The target is a YHS domain-containing protein, or possibly one domain of it.

Target sequence: MKIKYFVAVATASIISLGFIGTSSNFNVVRANPGDGTGVVNPSLAQTASAPPVYIESSSGLAIRGTDPVAYFTEGKAVAGNSQYEHEWNGATWRFSSEENLALFAANPEQYAPQYGGYCAKAVSEGNVASTDPNAWKIVDNKLYLNYSPEVQQQWVQDISGNIAKADSFWPDVLVGATVFE

Starting binder, a 68-residue minibinder: QSPEGKIEQLARRSAQRVRIVDRLEELYDRAPPSATERKDAILRLIDFVLFNADPPDLDEVERAVQAA

In silico complex, binder last:
């Protein structure tokens, strides 16, 4: 069950999110995702969209600075290094080596986590939440991240069903979304 | 189901989740330190709202916390 292991991580994340300004104002304007920098299209007054890649707001780092290539090549979460960075899809991506940087830069979609690195379980329910680098899984050569190991336990109970649901919400789920940290 | 209707519905659900979670956080902060079962129930409700289909509404949340 999910009960005890959610406690510390979820509470801290939720408190930090607060009121990032979801808006119910849909005045004939069709909300589109921003340009990938986390900035909402200026013509969409009061409508905030979550950025296309999960980033830490203070640093702009994708997926907490974790090397997305290393999941495929080393089978574990490996911290990136500030010496090896690449800008892609509105975020700064870090790598543990020059080789991994080059692999990502040549084909970012091959290594980038699905759903922008947001929690796959949350997206499957029409929600947007942060991720833990250690809550990862590769399915059919695609990287999926989850909010916590406990949420990942929920996700793996129906991987194909959760992927199908998340695919139906992505990327529309970003429009007007609050990211639950 | 128009694209505008789908996006509007998703945004309303996001705002609803924010209201429920904000209330649960308030109830958590106001609970005495010794009310460990109530605090645990609140954290389970937050998990349920964020990561499960058909989350409870605000009235259901209030009742569940009171019962704990």

The site spans helices and loops. The binder's first helix initially lies against target residues including Phe169, Asp172 and Phe180, while its second reaches Tyr147, Val151 and Gln154. Every structure here, and every gain, loss or tie, is computed rather than measured. All substitutions are in the binder.

## Variant 1

What do Pro3Arg and Asp47Ser do to the starting design?

Prediction: Together they are strongly advantageous. Pro3, in the first helix, had no lasting contact, whereas Arg3 forms a salt bridge with target Asp172. In the second helix, Ser47 only grazes target Gln154, to which Asp47 hydrogen-bonded. The binder repositions and loses two other hydrogen bonds. The new charge pair may explain the gain, but neither substitution is tested alone. Both carry forward.

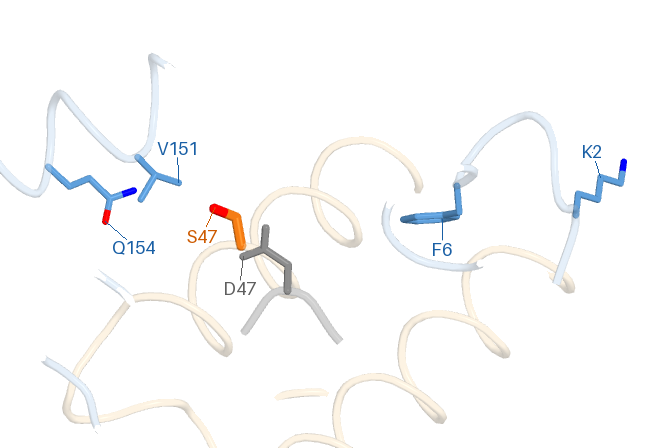
Asp47Ser near target Val151 and Gln154, with the old side chain gray, the new one orange and target residues blue. Each close-up shows one of several predicted models, with close polar atoms joined by dashes; the text goes by what most predictions agree on, which may be fewer bonds.

## Variant 2

How does the best design so far respond to Leu43Glu and Ala68Leu?

Prediction: The pair is tolerated, with essentially no change. Neither position, in the second helix and at the chain's end, holds a contact before or after. Binder Arg13 loses its hydrogen bond to the target Glu125 backbone, apparently at little cost. Neither substitution is kept.

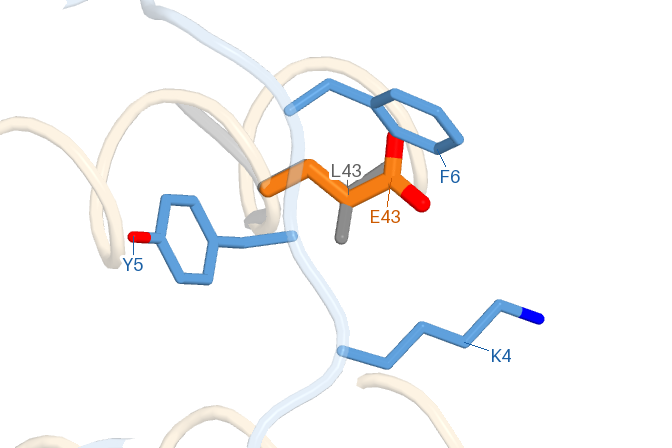
Leu43Glu beside target Lys4, Tyr5 and Phe6.

## Variant 3

What follows from Arg17Asn in the first helix?

Prediction: The variant binds far worse. Arg17 hydrogen-bonded to the target Glu125 backbone and lay against target Asn127 and Phe180. Asn17 offers only a hydrogen bond to Asn127, and binder Arg13's bond also goes. Asparagine probably lacks the reach to combine nonpolar contact with a distant hydrogen bond. Arg17 stays.

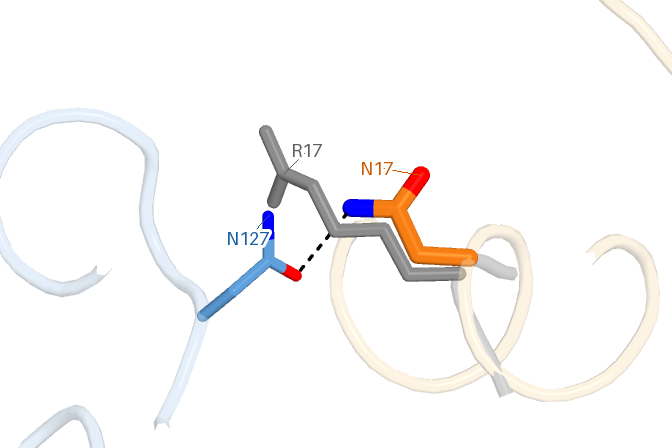
Arg17Asn next to target Asn127.

## Variant 4

What is the effect of Asn52Gly with Asp57Glu?

Prediction: This variant is much inferior by the score. Asn52, ending the second helix, brushed target Glu125 and Gln154; glycine brushes only Glu125. Position 57, in the third helix, stays out of contact. Binder Ala53 loses its backbone hydrogen bond to Glu125, although two contacts appear elsewhere. Glycine may loosen the helix end, but the effects cannot be separated. Both are dropped.

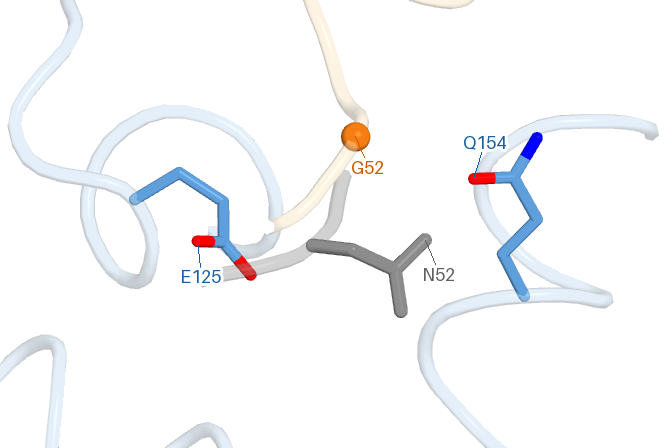
Asn52Gly with target Glu125 and Gln154.

## Variant 5

How do Ile7Tyr and Arg17Leu fare in the first helix?

Prediction: They are severely damaging, and no reliable bound arrangement emerges. Ile7 rested against target Asp172 and Val175, where tyrosine may be too bulky. Leucine cannot supply Arg17's hydrogen bond to target Glu125. Either could be responsible, and neither is retained.

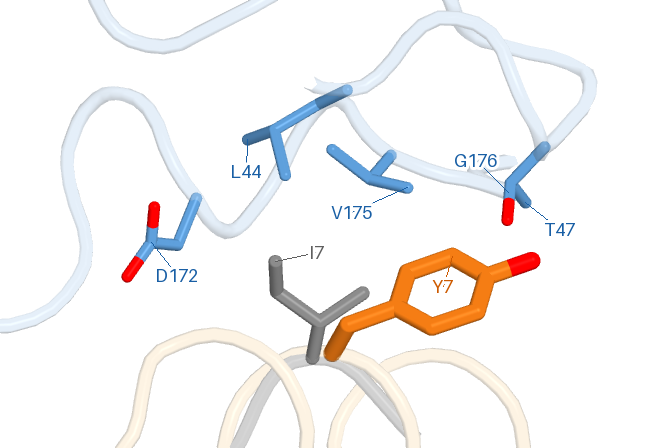
Ile7Tyr laid onto the earlier pose, near target Asp172, Val175 and Gly176.

## Variant 6

What happens with Ser47Phe and Asn52Ile in the second helix?

Prediction: The pair improves binding. Both old residues merely skimmed the target. Phe47 now lies against target Glu150, Val151 and Gln154, and Ile52 against target Ile3 and Gln154. The added nonpolar surface seems to outweigh the hydrogen bonds to target Glu125 that binder Arg13 and Ala53 lose. Both substitutions enter the best design so far.

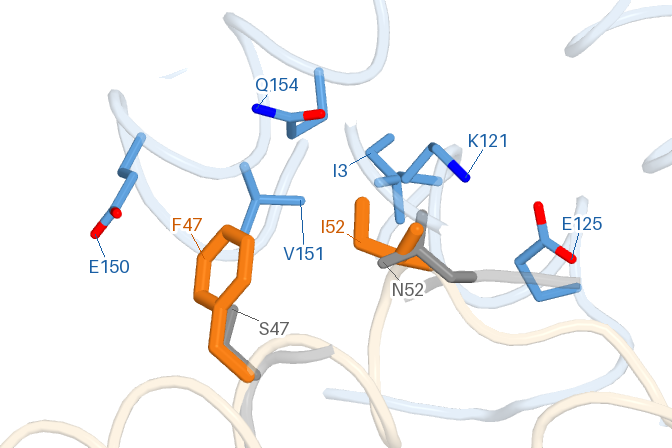
Ser47Phe and Asn52Ile among target Ile3, Glu150, Val151 and Gln154.

## Variant 7

What does Ala68Leu do on its own?

Prediction: Binding is much weaker. Leucine reaches target Ile20 where alanine had no stable partner, but the binder moves and its Leu10 leaves target Gly126. The substitution was tolerated alongside Leu43Glu in an earlier design, so context seems to matter. Ala68 remains.

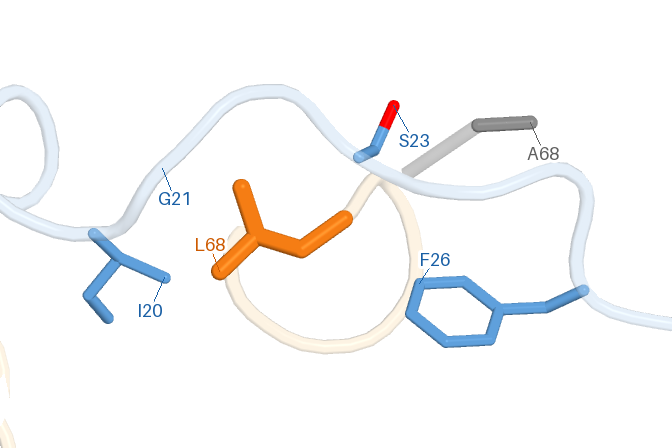
Ala68Leu near target Ile20, Gly21, Ser23 and Phe26.

## Variant 8

How does Tyr28Trp, in the first helix, compare?

Prediction: It greatly impairs binding. Tyr28 had no consistent contact, and tryptophan finds target Ile3. Meanwhile binder Phe47 loses target Gln154. The larger ring may pull the binder out of a better fit. Tyr28 is retained.

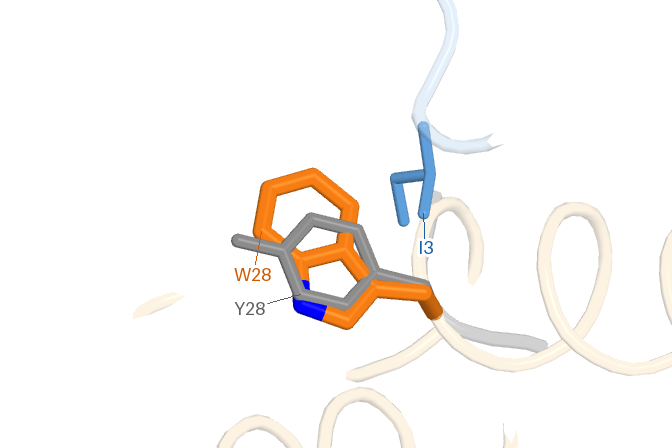
Tyr28Trp beside target Ile3.

## Variant 9

What comes of Phe47Ser, with binder Ile52 still present?

Prediction: The reversal is highly damaging, leaving the binder's placement uncertain. Serine is too small to cover target Glu150, Val151 and Gln154 as the ring did. This supports a real contribution from Phe47 in this design, though it does not reveal Ile52's share. Phe47 stays.

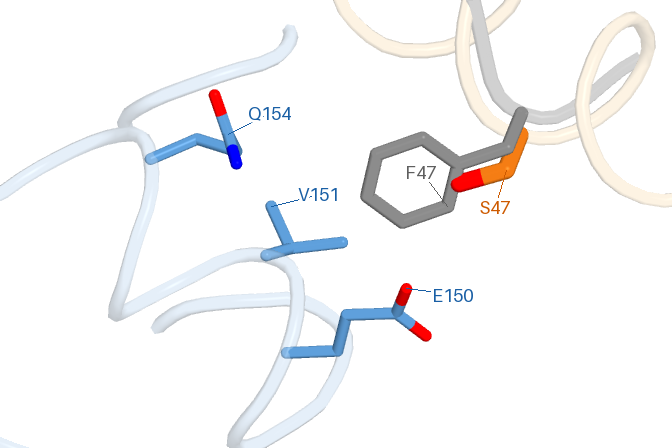
Phe47Ser laid onto the earlier pose, facing target Glu150, Val151 and Gln154.

## Variant 10

What do Arg30Gln and Leu50Tyr change?

Prediction: The variant binds much worse. At the end of the first helix, Gln30 gives up arginine's contact with target Thr22. In the second, Tyr50 preserves leucine's backbone hydrogen bond to target Asn127 and contact with Phe180, and also leans on Asn127.

Despite gains elsewhere, binder Ser14 and Val18 lose target Thr178, and binder Arg17 loses Phe180. Tyrosine may crowd the first helix, but neither substitution can be singled out. Both are discarded.

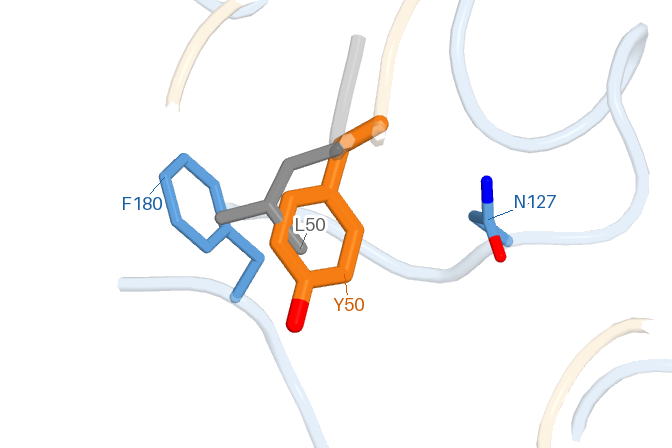
Leu50Tyr against target Asn127 and Phe180.

## Variant 11

What is the result of Leu10Met in the first helix?

Prediction: It is far inferior by the score. Methionine keeps leucine's contacts with target Phe169, Asp172 and Val173 but misses Gly126, and binder Ser14 loses its hydrogen bond to the target Thr178 backbone. Branched leucine probably fits this hollow more snugly, and it is kept.

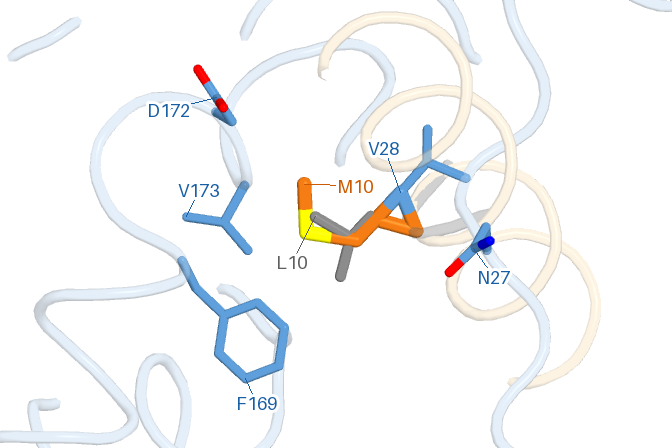
Leu10Met near target Phe169, Asp172 and Val173.

## Variant 12

How does Arg38Leu affect the second helix's contacts and the outcome?

Prediction: Binding is stronger. Arg38 touched only target Leu17, while leucine nestles against target Ser13, Ile14 and Leu17. This largely nonpolar helix face plausibly prefers an uncharged partner. As the binder resettles, its Val21 gains target Val28, and its Glu25 gains target Phe26 and Asn27. Leu38 carries forward.

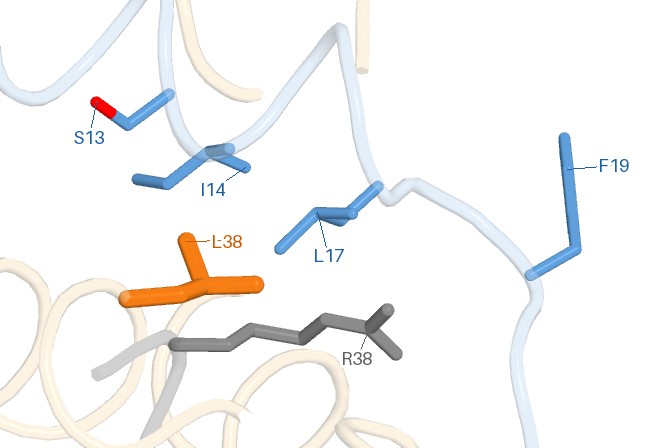
Arg38Leu with target Ser13, Ile14, Leu17 and Phe19.

## Variant 13

What does Glu25Ala do in the first helix?

Prediction: It impairs binding severely, and the complex cannot be modelled with confidence. Glu25 lay along target Phe26, Asn27 and Val28, hydrogen-bonded to the Val28 backbone and formed a salt bridge with target Arg30. Alanine has neither the length nor the charge for this, which likely explains the loss. Glu25 remains.

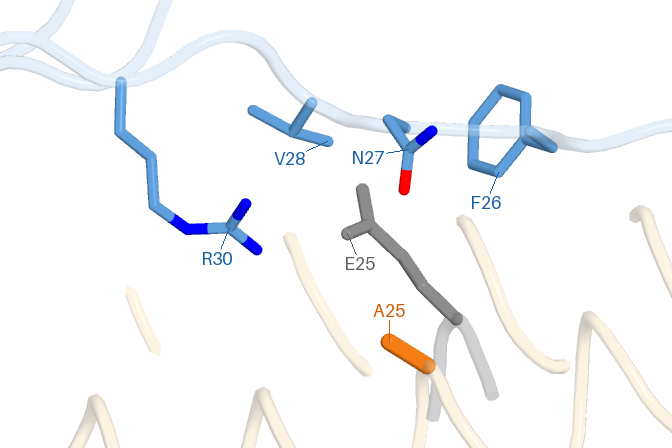
Glu25Ala laid onto the earlier pose, beside target Phe26, Asn27, Val28 and Arg30.

## Variant 14

How do Leu38Met and Ala41Ile perform in the second helix?

Prediction: Binding is far weaker. Leu38 met target Ser13, Ile14 and Leu17, and Ala41 met target Ala10; neither replacement holds any contact. Binder Leu10, Val18 and Val21 each lose a partner too. Isoleucine may be too large for the gap, or methionine may fit poorly. Neither is adopted.

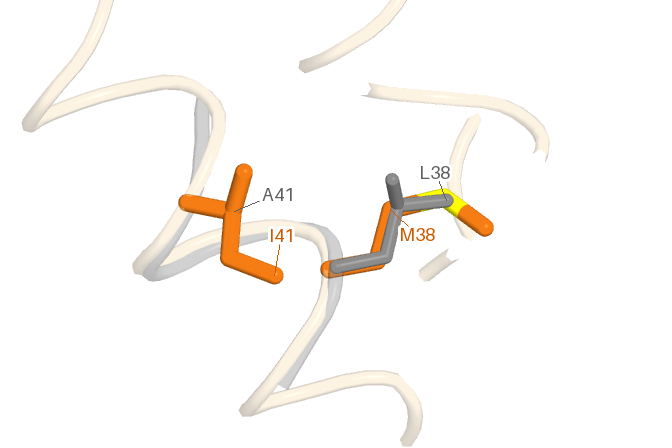
Leu38Met and Ala41Ile, with no target residue close enough to be drawn.

## Variant 15

What follows from Val18Phe in the first helix?

Prediction: The substitution is very damaging, with no dependable binding pose. Val18 sat against target Arg30, Thr178 and Phe180, a space that probably cannot hold an aromatic ring. Val18 stays.

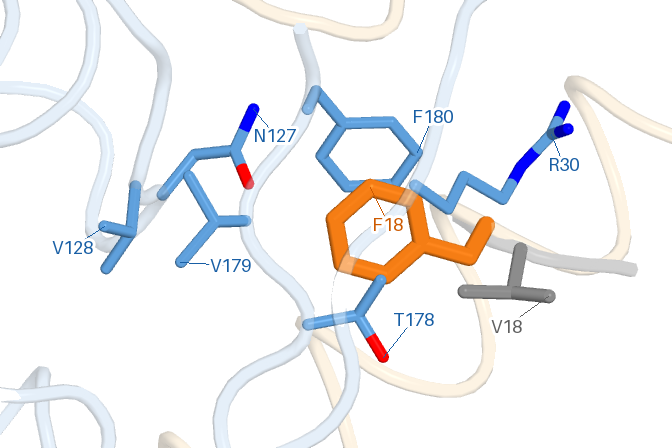
Val18Phe laid onto the earlier pose, near target Arg30, Thr178 and Phe180.

## What the target wants

The best design overall is variant 12, which carries Pro3Arg, Arg38Leu, Asp47Phe and Asn52Ile. It has a confidently modelled interface and is predicted to bind far better than the start.

Final sequence: QSREGKIEQLARRSAQRVRIVDRLEELYDRAPPSATELKDAILRLIFFVLFIADPPDLDEVERAVQAA

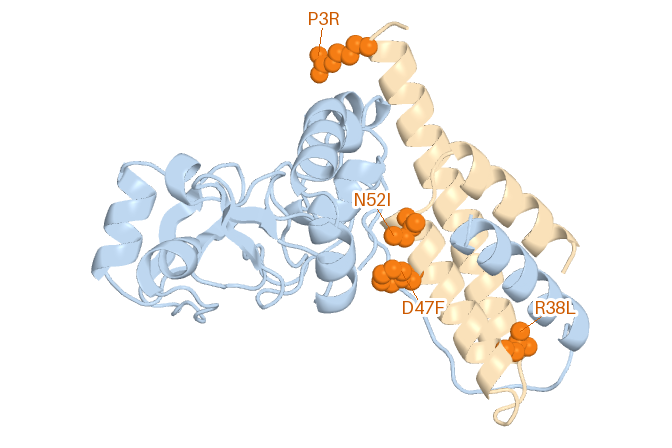
The final complex, with the target pale blue, the binder pale orange and side chains that differ from the start as orange spheres.

In the binder's first helix, the predictions favor long charged side chains with matching partners: Arg17 by the target Glu125 backbone, Glu25 by target Arg30 and, less certainly, Arg3 by target Asp172. Among these, they favor compact nonpolar residues, with Leu10 against target Phe169 and Val173, and Val18 against target Thr178 and Phe180.

In the second helix, they favor leucine at 38 against the target's Ile14 and Leu17, and phenylalanine at 47 over target Val151. Binder Ile52 adds nonpolar contact with target Gln154, though its benefit is not isolated. Binder Phe51, never varied, lies among target Cys119, Ala122, Tyr147 and Val151.

The predictions argue against shortening binder residues 17, 25 or 47, replacing Leu10 with methionine, or adding bulk at 18, 28 or, in the later design, 68. A new contact is a poor guide when it comes at the expense of established ones.